The target is an RT0821/Lpp0805 family surface protein from Cupriavidus: MNKAEKDELLRAINTLLDNGKDRTAAPWNYPAKGSRKEIKGTLTPLKTKTDQGQSCRQLNVRLQRAQQSGNWTGWFCKQSDGRWLSRSVSRD

The starting antibody Fv, numbered sequentially along each chain, with residues prefixed H: or L: to distinguish them from the target's, is: VH: EVKLQQSGAELARPGTSVKLSCKASGYTFTSHYMQWIKQRPGQGLEWIGAVDPGDGYTRFSQKFKGKATLTADKSSSTAYMQLSSLSSEDSAVYFCARDKPSSDSLFDYAMAYWGQGTSVTVSA VL: DIVMTQSQKFMSTSIGDRVSITCKASQNFLVYVAWYQQKPGQSPKLLIYSDDDRHTGVPDRFIGSESGTDFTLTISNMQSEDLADYFCQQSGYIPPAFGAGTKLELK

The structures and binding effects described here are model predictions, not experimental findings.

Our first mutant combines H:Y109->R and L:I94->L. The tyrosine, in CDR-H3, rests against target L85, while the CDR-L3 isoleucine has no stable partner. Predicted binding is about the same, so we keep the starting design. The antibody shifts, the arginine lies against R87 and S88, and H:D55 forms a salt bridge with R91, apparently an even trade.

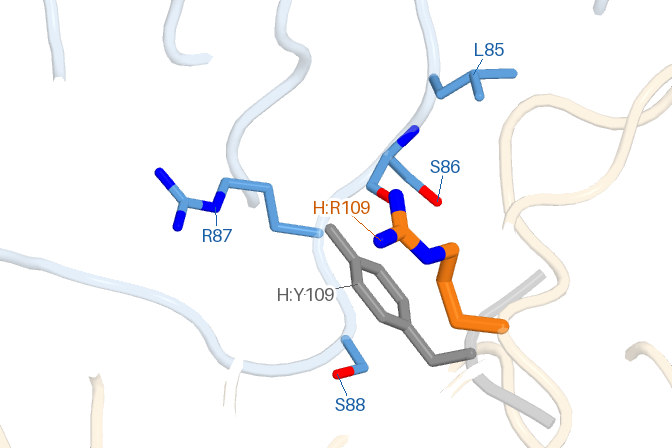
H:Y109->R near target L85 to S88, with the old binder laid onto the new pose, old side chain gray, new orange and target blue. Here and below, any dashes link polar atoms that lie close in one sampled model; the text counts only contacts that most of the models share.

Next come H:L106->D and H:Y109->N, replacing an unengaged CDR-H3 leucine and that same tyrosine on L85. The pair is computed to be neutral and is set aside. In a shifted pose, the aspartate pairs with R83 and hydrogen-bonds to S86, while the asparagine meets S88. These polar contacts may only repay the cost of shedding water.

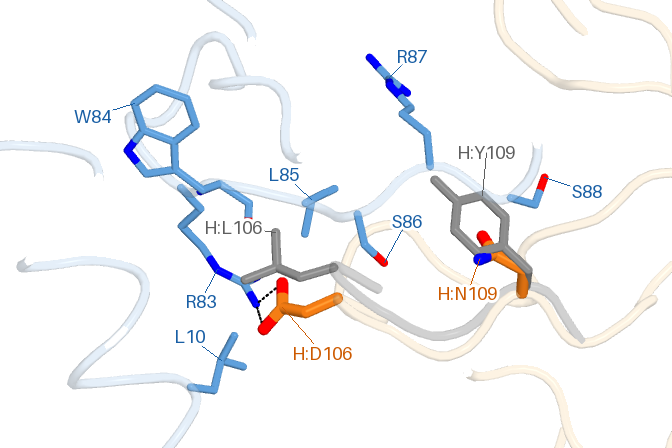
H:L106->D and H:Y109->N beside target L10 and R83 to S88, with the old binder laid onto the new pose.

Now take H:F107->Y, adding a hydroxyl to the CDR-H3 ring on target L10, with L:Y93->G, removing a CDR-L3 side chain that has no lasting contact. This mutant is predicted to bind better and becomes the current lead. The new tyrosine stays on L10, but the antibody resettles, bringing L:I94 against L85 and R87 and letting H:R59 hydrogen-bond to Q79. Glycine may make room for that move, though we cannot credit either mutation alone.

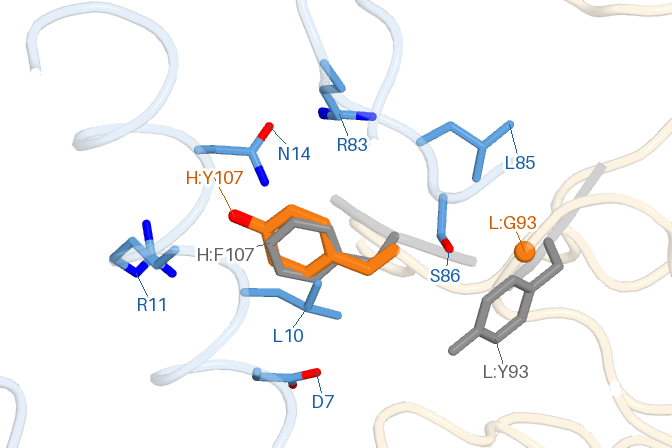
H:F107->Y and L:Y93->G with target L10, R11, L85 and S86.

On that background we try H:L106->Y, L:L30->G, L:Y32->Q and L:D51->A. The backbone of H:L106 bonds to R83. In CDR-L1, L:L30 nestles against L9, L10 and F76, and L:Y32 covers K6 and L10 while hydrogen-bonding to D7. In CDR-L2, L:D51 pairs with K6. The result is computed to be strongly unfavorable. The antibody can no longer be placed reliably, plausibly because hydrophobic and charged anchors disappear together.

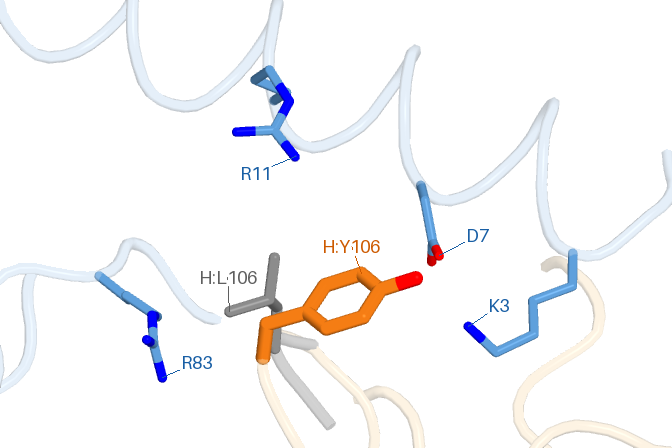
H:L106->Y near target D7, R11 and R83, with the mutant laid onto the earlier pose.

What about H:S103->D alone, at a CDR-H3 serine that stays clear of the target? It is predicted to bind better, and we carry it forward. The aspartate finds no partner either. Elsewhere L:Y32 gains a hydrogen bond to the D7 backbone, but the contacts don't really explain this result.

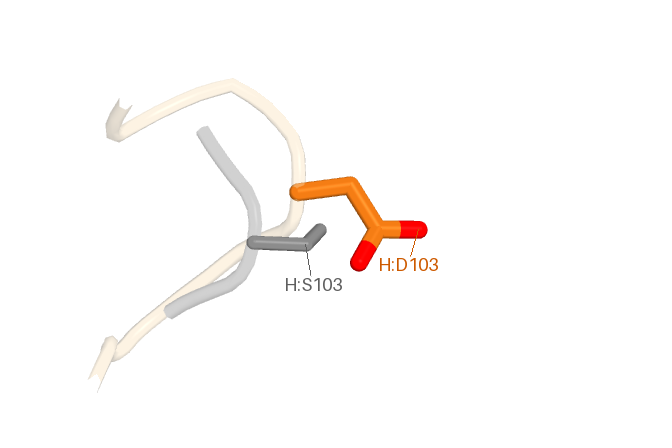
H:S103->D, with no target residue close enough to draw.

Consider H:Y33->L, H:Y57->K and H:Y109->F, one in each heavy-chain CDR. H:Y33 hydrogen-bonds to S80 and D81, H:Y57 to Q52 and Q54, and H:Y109 to D81 while leaning on L85. Together the mutations are computed to be unfavorable. Phenylalanine keeps L85 and lysine reaches G53, but leucine only grazes Q79. This polar patch probably prefers the tyrosines' hydrogen bonds to the replacements that form.

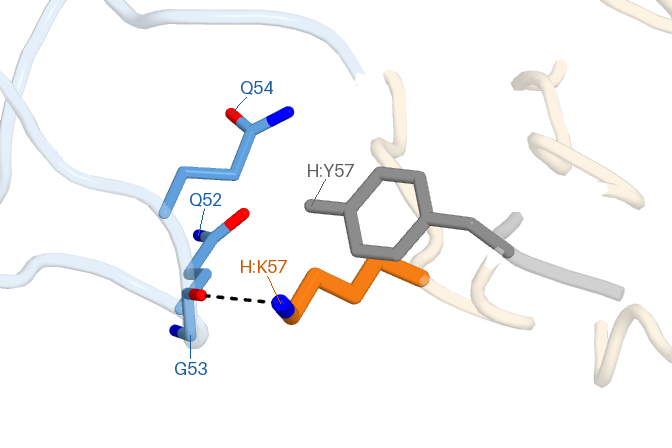
H:Y57->K beside target Q52, G53 and Q54.

The next mutant carries H:D55->N, H:S102->Y and L:I94->E. The CDR-H2 aspartate brushes S80, the CDR-H3 serine is unengaged, and the isoleucine lies on L85 and R87, bonding backbone to backbone with S86. Predicted binding is better, making this the current lead. H:Y102 now rests on D81 and R83, L:E94 keeps the backbone bond, and H:N55 sits free. The added aromatic surface may help, as may a negative charge beside R87.

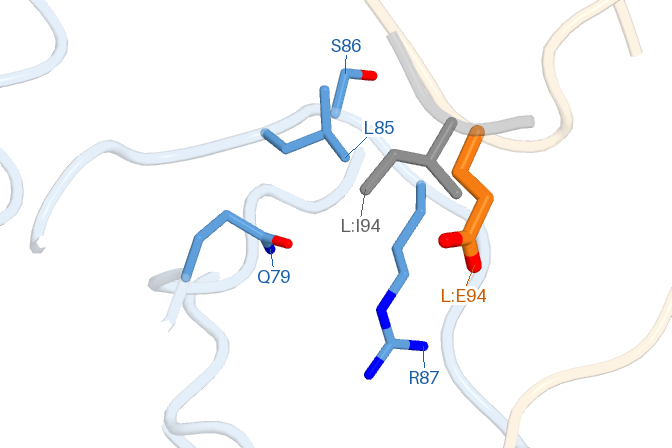
L:I94->E with target Q79, L85, S86 and R87.

H:R59->Q removes a CDR-H2 arginine that touches Q52 and R87, where two positive charges sit close together. The mutant is predicted to bind worse. Glutamine holds no lasting contact, so the long arginine's packing seems to be worth more than any repulsion costs.

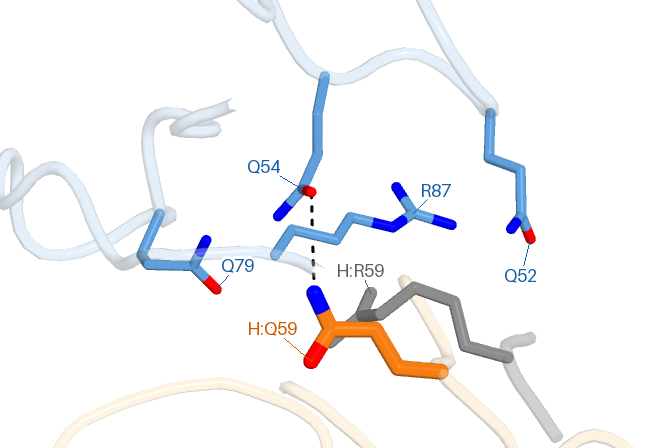
H:R59->Q among target Q52, Q54, Q79 and R87.

Then we have H:T58->E, H:Y107->A, L:G92->D and L:E94->N. The first three original residues lightly touch, in order, Q52, L10 with R83, and S86, while the glutamate bonds to S86 and leans on R87. This set is computed to be unfavorable. Asparagine preserves the backbone bond but loses R87, and alanine offers L10 little surface. Either change could contribute.

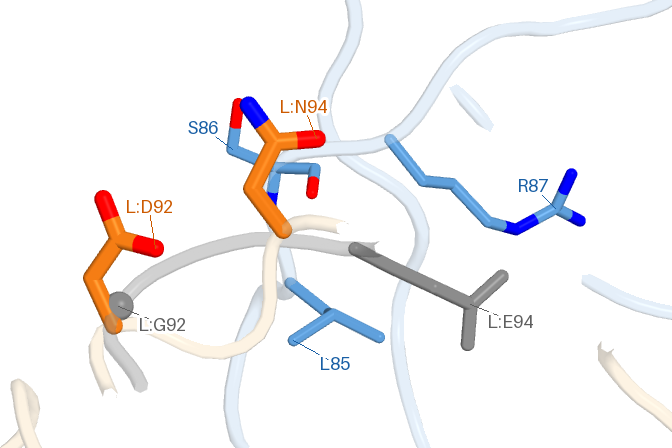
L:E94->N and L:G92->D along target L85, S86 and R87.

In H:L106->S, L:H55->Y and L:G93->L, we replace a leucine skimming R11 and R83, an unengaged CDR-L2 histidine, and a glycine skimming L85 and S86. Predicted binding hardly moves, and the current lead stays. L:L93 reaches W72 and L:N28 gains hydrogen bonds to M1 and K6, so extra contacts need not add up to an advantage.

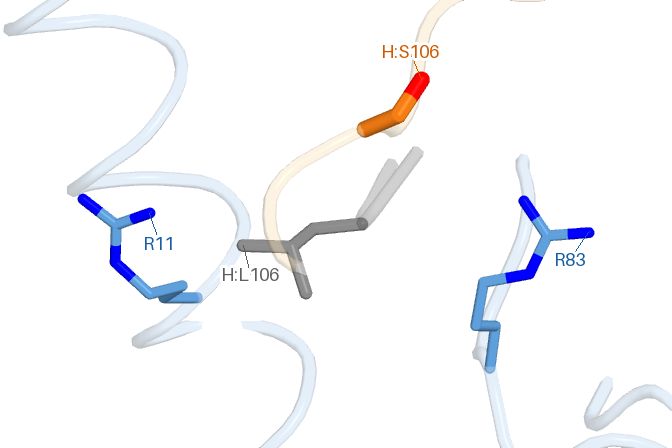
H:L106->S near target R11 and R83.

Now consider H:Y57->H, H:L106->D and L:Y32->P. H:Y57 lies over Q52 and G53, H:L106 remains peripheral, and L:Y32 engages K6, D7 and L10 on the target helix. This mutant is predicted to bind far worse. Histidine keeps only a light touch, proline loses the helix, and neighboring L:V31 loses its backbone bond to K6. Proline, which constrains the backbone, is the likeliest cause, though it is not tested alone.

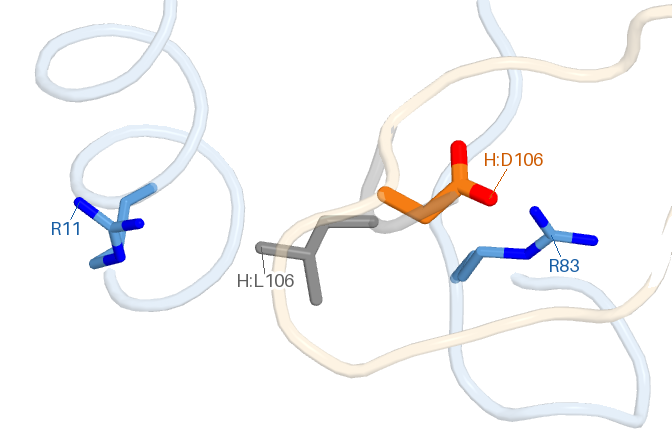
H:L106->D near target R11 and R83.

L:S50->D puts a negative charge where a CDR-L2 serine just reaches target K3. The mutation is computed to be unfavorable. Aspartate bonds to K3 through its backbone without forming a salt bridge, and L:D52 loses its contact with that lysine. With aspartates already at L:D51, L:D52 and L:D53, the loop may become overcrowded with charge.

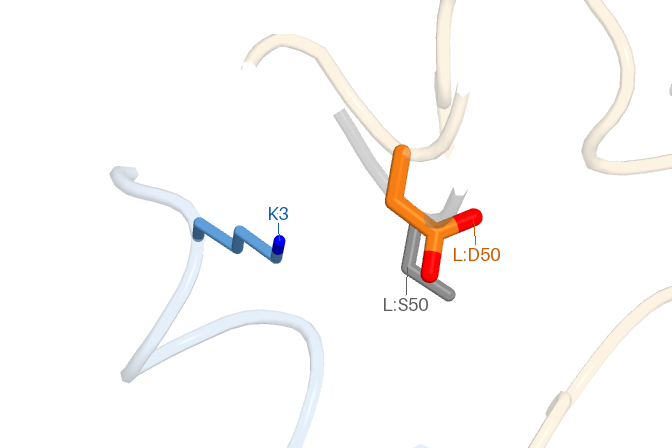
L:S50->D beside target K3.

L:Y32->F removes only the hydroxyl from the ring that covers K6 and L10 and bonds to D7. Binding is predicted to be worse. The ring keeps both neighbors, but the hydrogen bonds to D7's side chain and backbone vanish, a fairly clean argument that they matter.

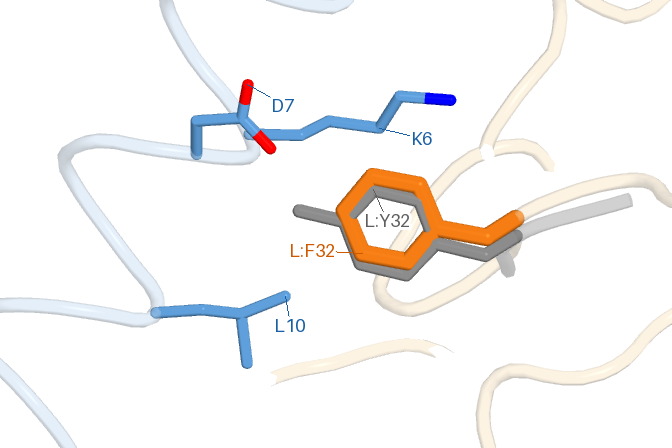
L:Y32->F with target K6, D7 and L10.

Next, H:Y107->Q and L:E94->W replace the tyrosine brushing L10 and R83 and the glutamate at S86 and R87. The combination is computed to be unfavorable. Glutamine fits against L10 and F76, and tryptophan covers L85 and R87, yet H:R59 loses R87. Perhaps the glutamate's charge helps those two arginines sit together.

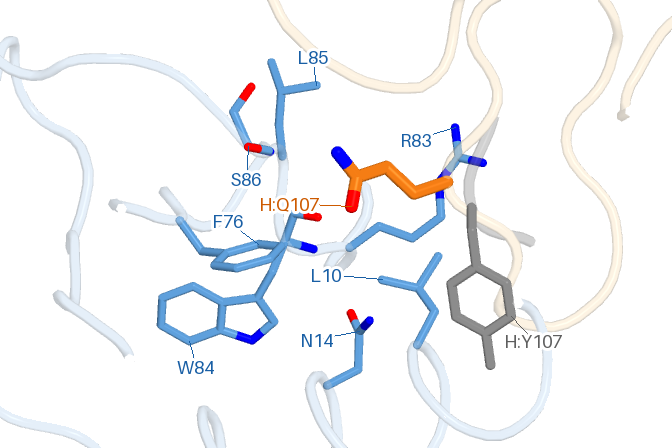
H:Y107->Q near target L10, N14, F76 and R83 to S86.

Another mutant brings H:G54->K, H:D104->S, H:L106->S and L:D52->S. The first two positions have no stable partner, the leucine grazes R11 and R83, and L:D52 rests against K3. It is predicted to bind better and takes over as the current lead. The new residues make slight contact at most, but the H:D108 backbone gains a bond to R83, even as H:K100 approaches that like charge. CDR-H3 may settle more comfortably, though no single mutation can be credited.

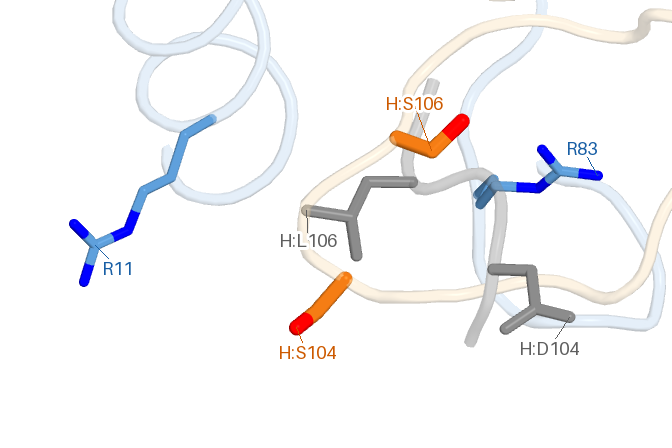
H:L106->S and H:D104->S near target R11 and R83.

With H:Y107->F and L:D53->I, we alter a ring now lying on L10, R11 and N14 and an aspartate paired with K3. The computed effect is neutral, so neither is kept. Phenylalanine retains the ring's contacts and adds D7. The K3 salt bridge goes, as does one between H:D99 and R83, but new hydrogen bonds from L:S50 and H:Y109 may compensate.

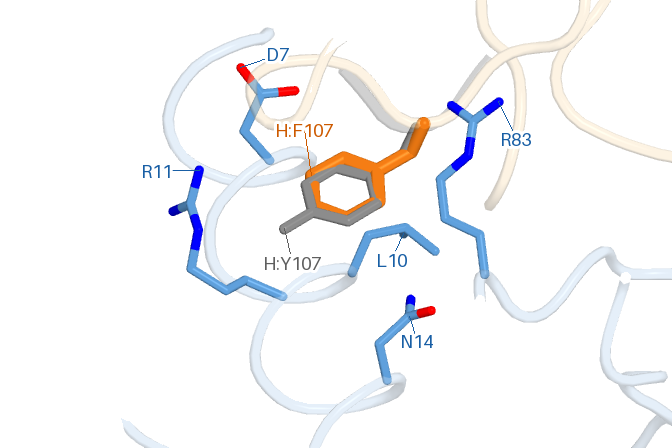
H:Y107->F with target D7, L10, R11 and N14.

L:F29->Y and L:L30->F enlarge two CDR-L1 residues, the first touching L9, V61 and W72, the second W72 and F76. Predicted binding is essentially unchanged, and the current lead stands. The new phenylalanine adds L10 and I13, while the tyrosine keeps only W72, so gain and loss may cancel.

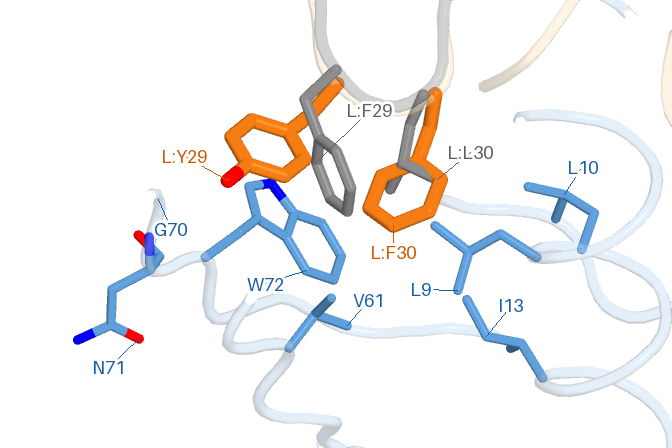
L:F29->Y and L:L30->F among target L9, L10, I13, V61 and W72.

The best design therefore carries H:G54->K, H:D55->N, H:S102->Y, H:S103->D, H:D104->S, H:L106->S, H:F107->Y, L:D52->S, L:Y93->G and L:I94->E. It is predicted to bind far better than the start, with a confidently modelled interface, and its sequence is: VH: EVKLQQSGAELARPGTSVKLSCKASGYTFTSHYMQWIKQRPGQGLEWIGAVDPKNGYTRFSQKFKGKATLTADKSSSTAYMQLSSLSSEDSAVYFCARDKPYDSSSYDYAMAYWGQGTSVTVSA VL: DIVMTQSQKFMSTSIGDRVSITCKASQNFLVYVAWYQQKPGQSPKLLIYSDSDRHTGVPDRFIGSESGTDFTLTISNMQSEDLADYFCQQSGGEPPAFGAGTKLELK

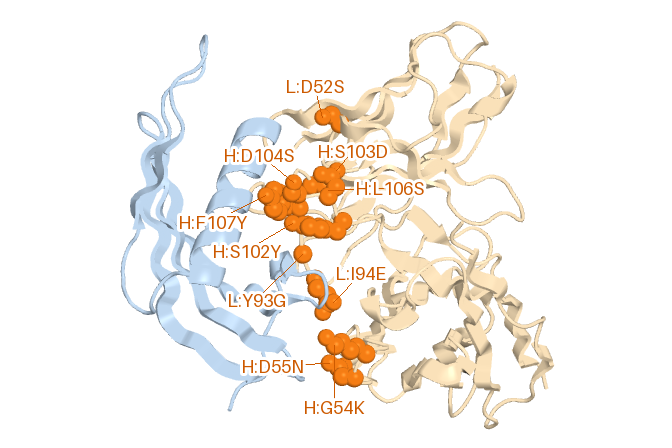
The final complex, with target pale blue, binder pale orange and side chains that differ from the start as orange spheres.

So what does this target want? Along its helix, the predictions favor tyrosine at L:32, with a ring for K6 and a hydroxyl for D7, next to the L:V31 backbone bond to K6. L:D51 and L:D53 supply acids for K6 and K3, although the latter looks replaceable. Hydrophobic side chains at L:29 and L:30 cover L9, V61, W72 and F76, and an aromatic ring at H:107 lies along L10, R11 and N14.

On the strands and loops, the predictions favor tyrosines at H:33, H:57, H:102 and H:109, spread over Q52 to Q54 and Q79 to L85, with H:D99 and the H:D108 backbone holding R83. They also favor glutamate at L:94, its backbone paired with S86, and arginine at H:59, both lying against R87.

They argue against proline or phenylalanine at L:32, another acid at L:50, glutamine at H:59, and stripping several anchors at once. And since added contacts often leave predicted binding unchanged or worse, they favor preserving this mix of aromatic packing and hydrogen bonds over simply adding bulk.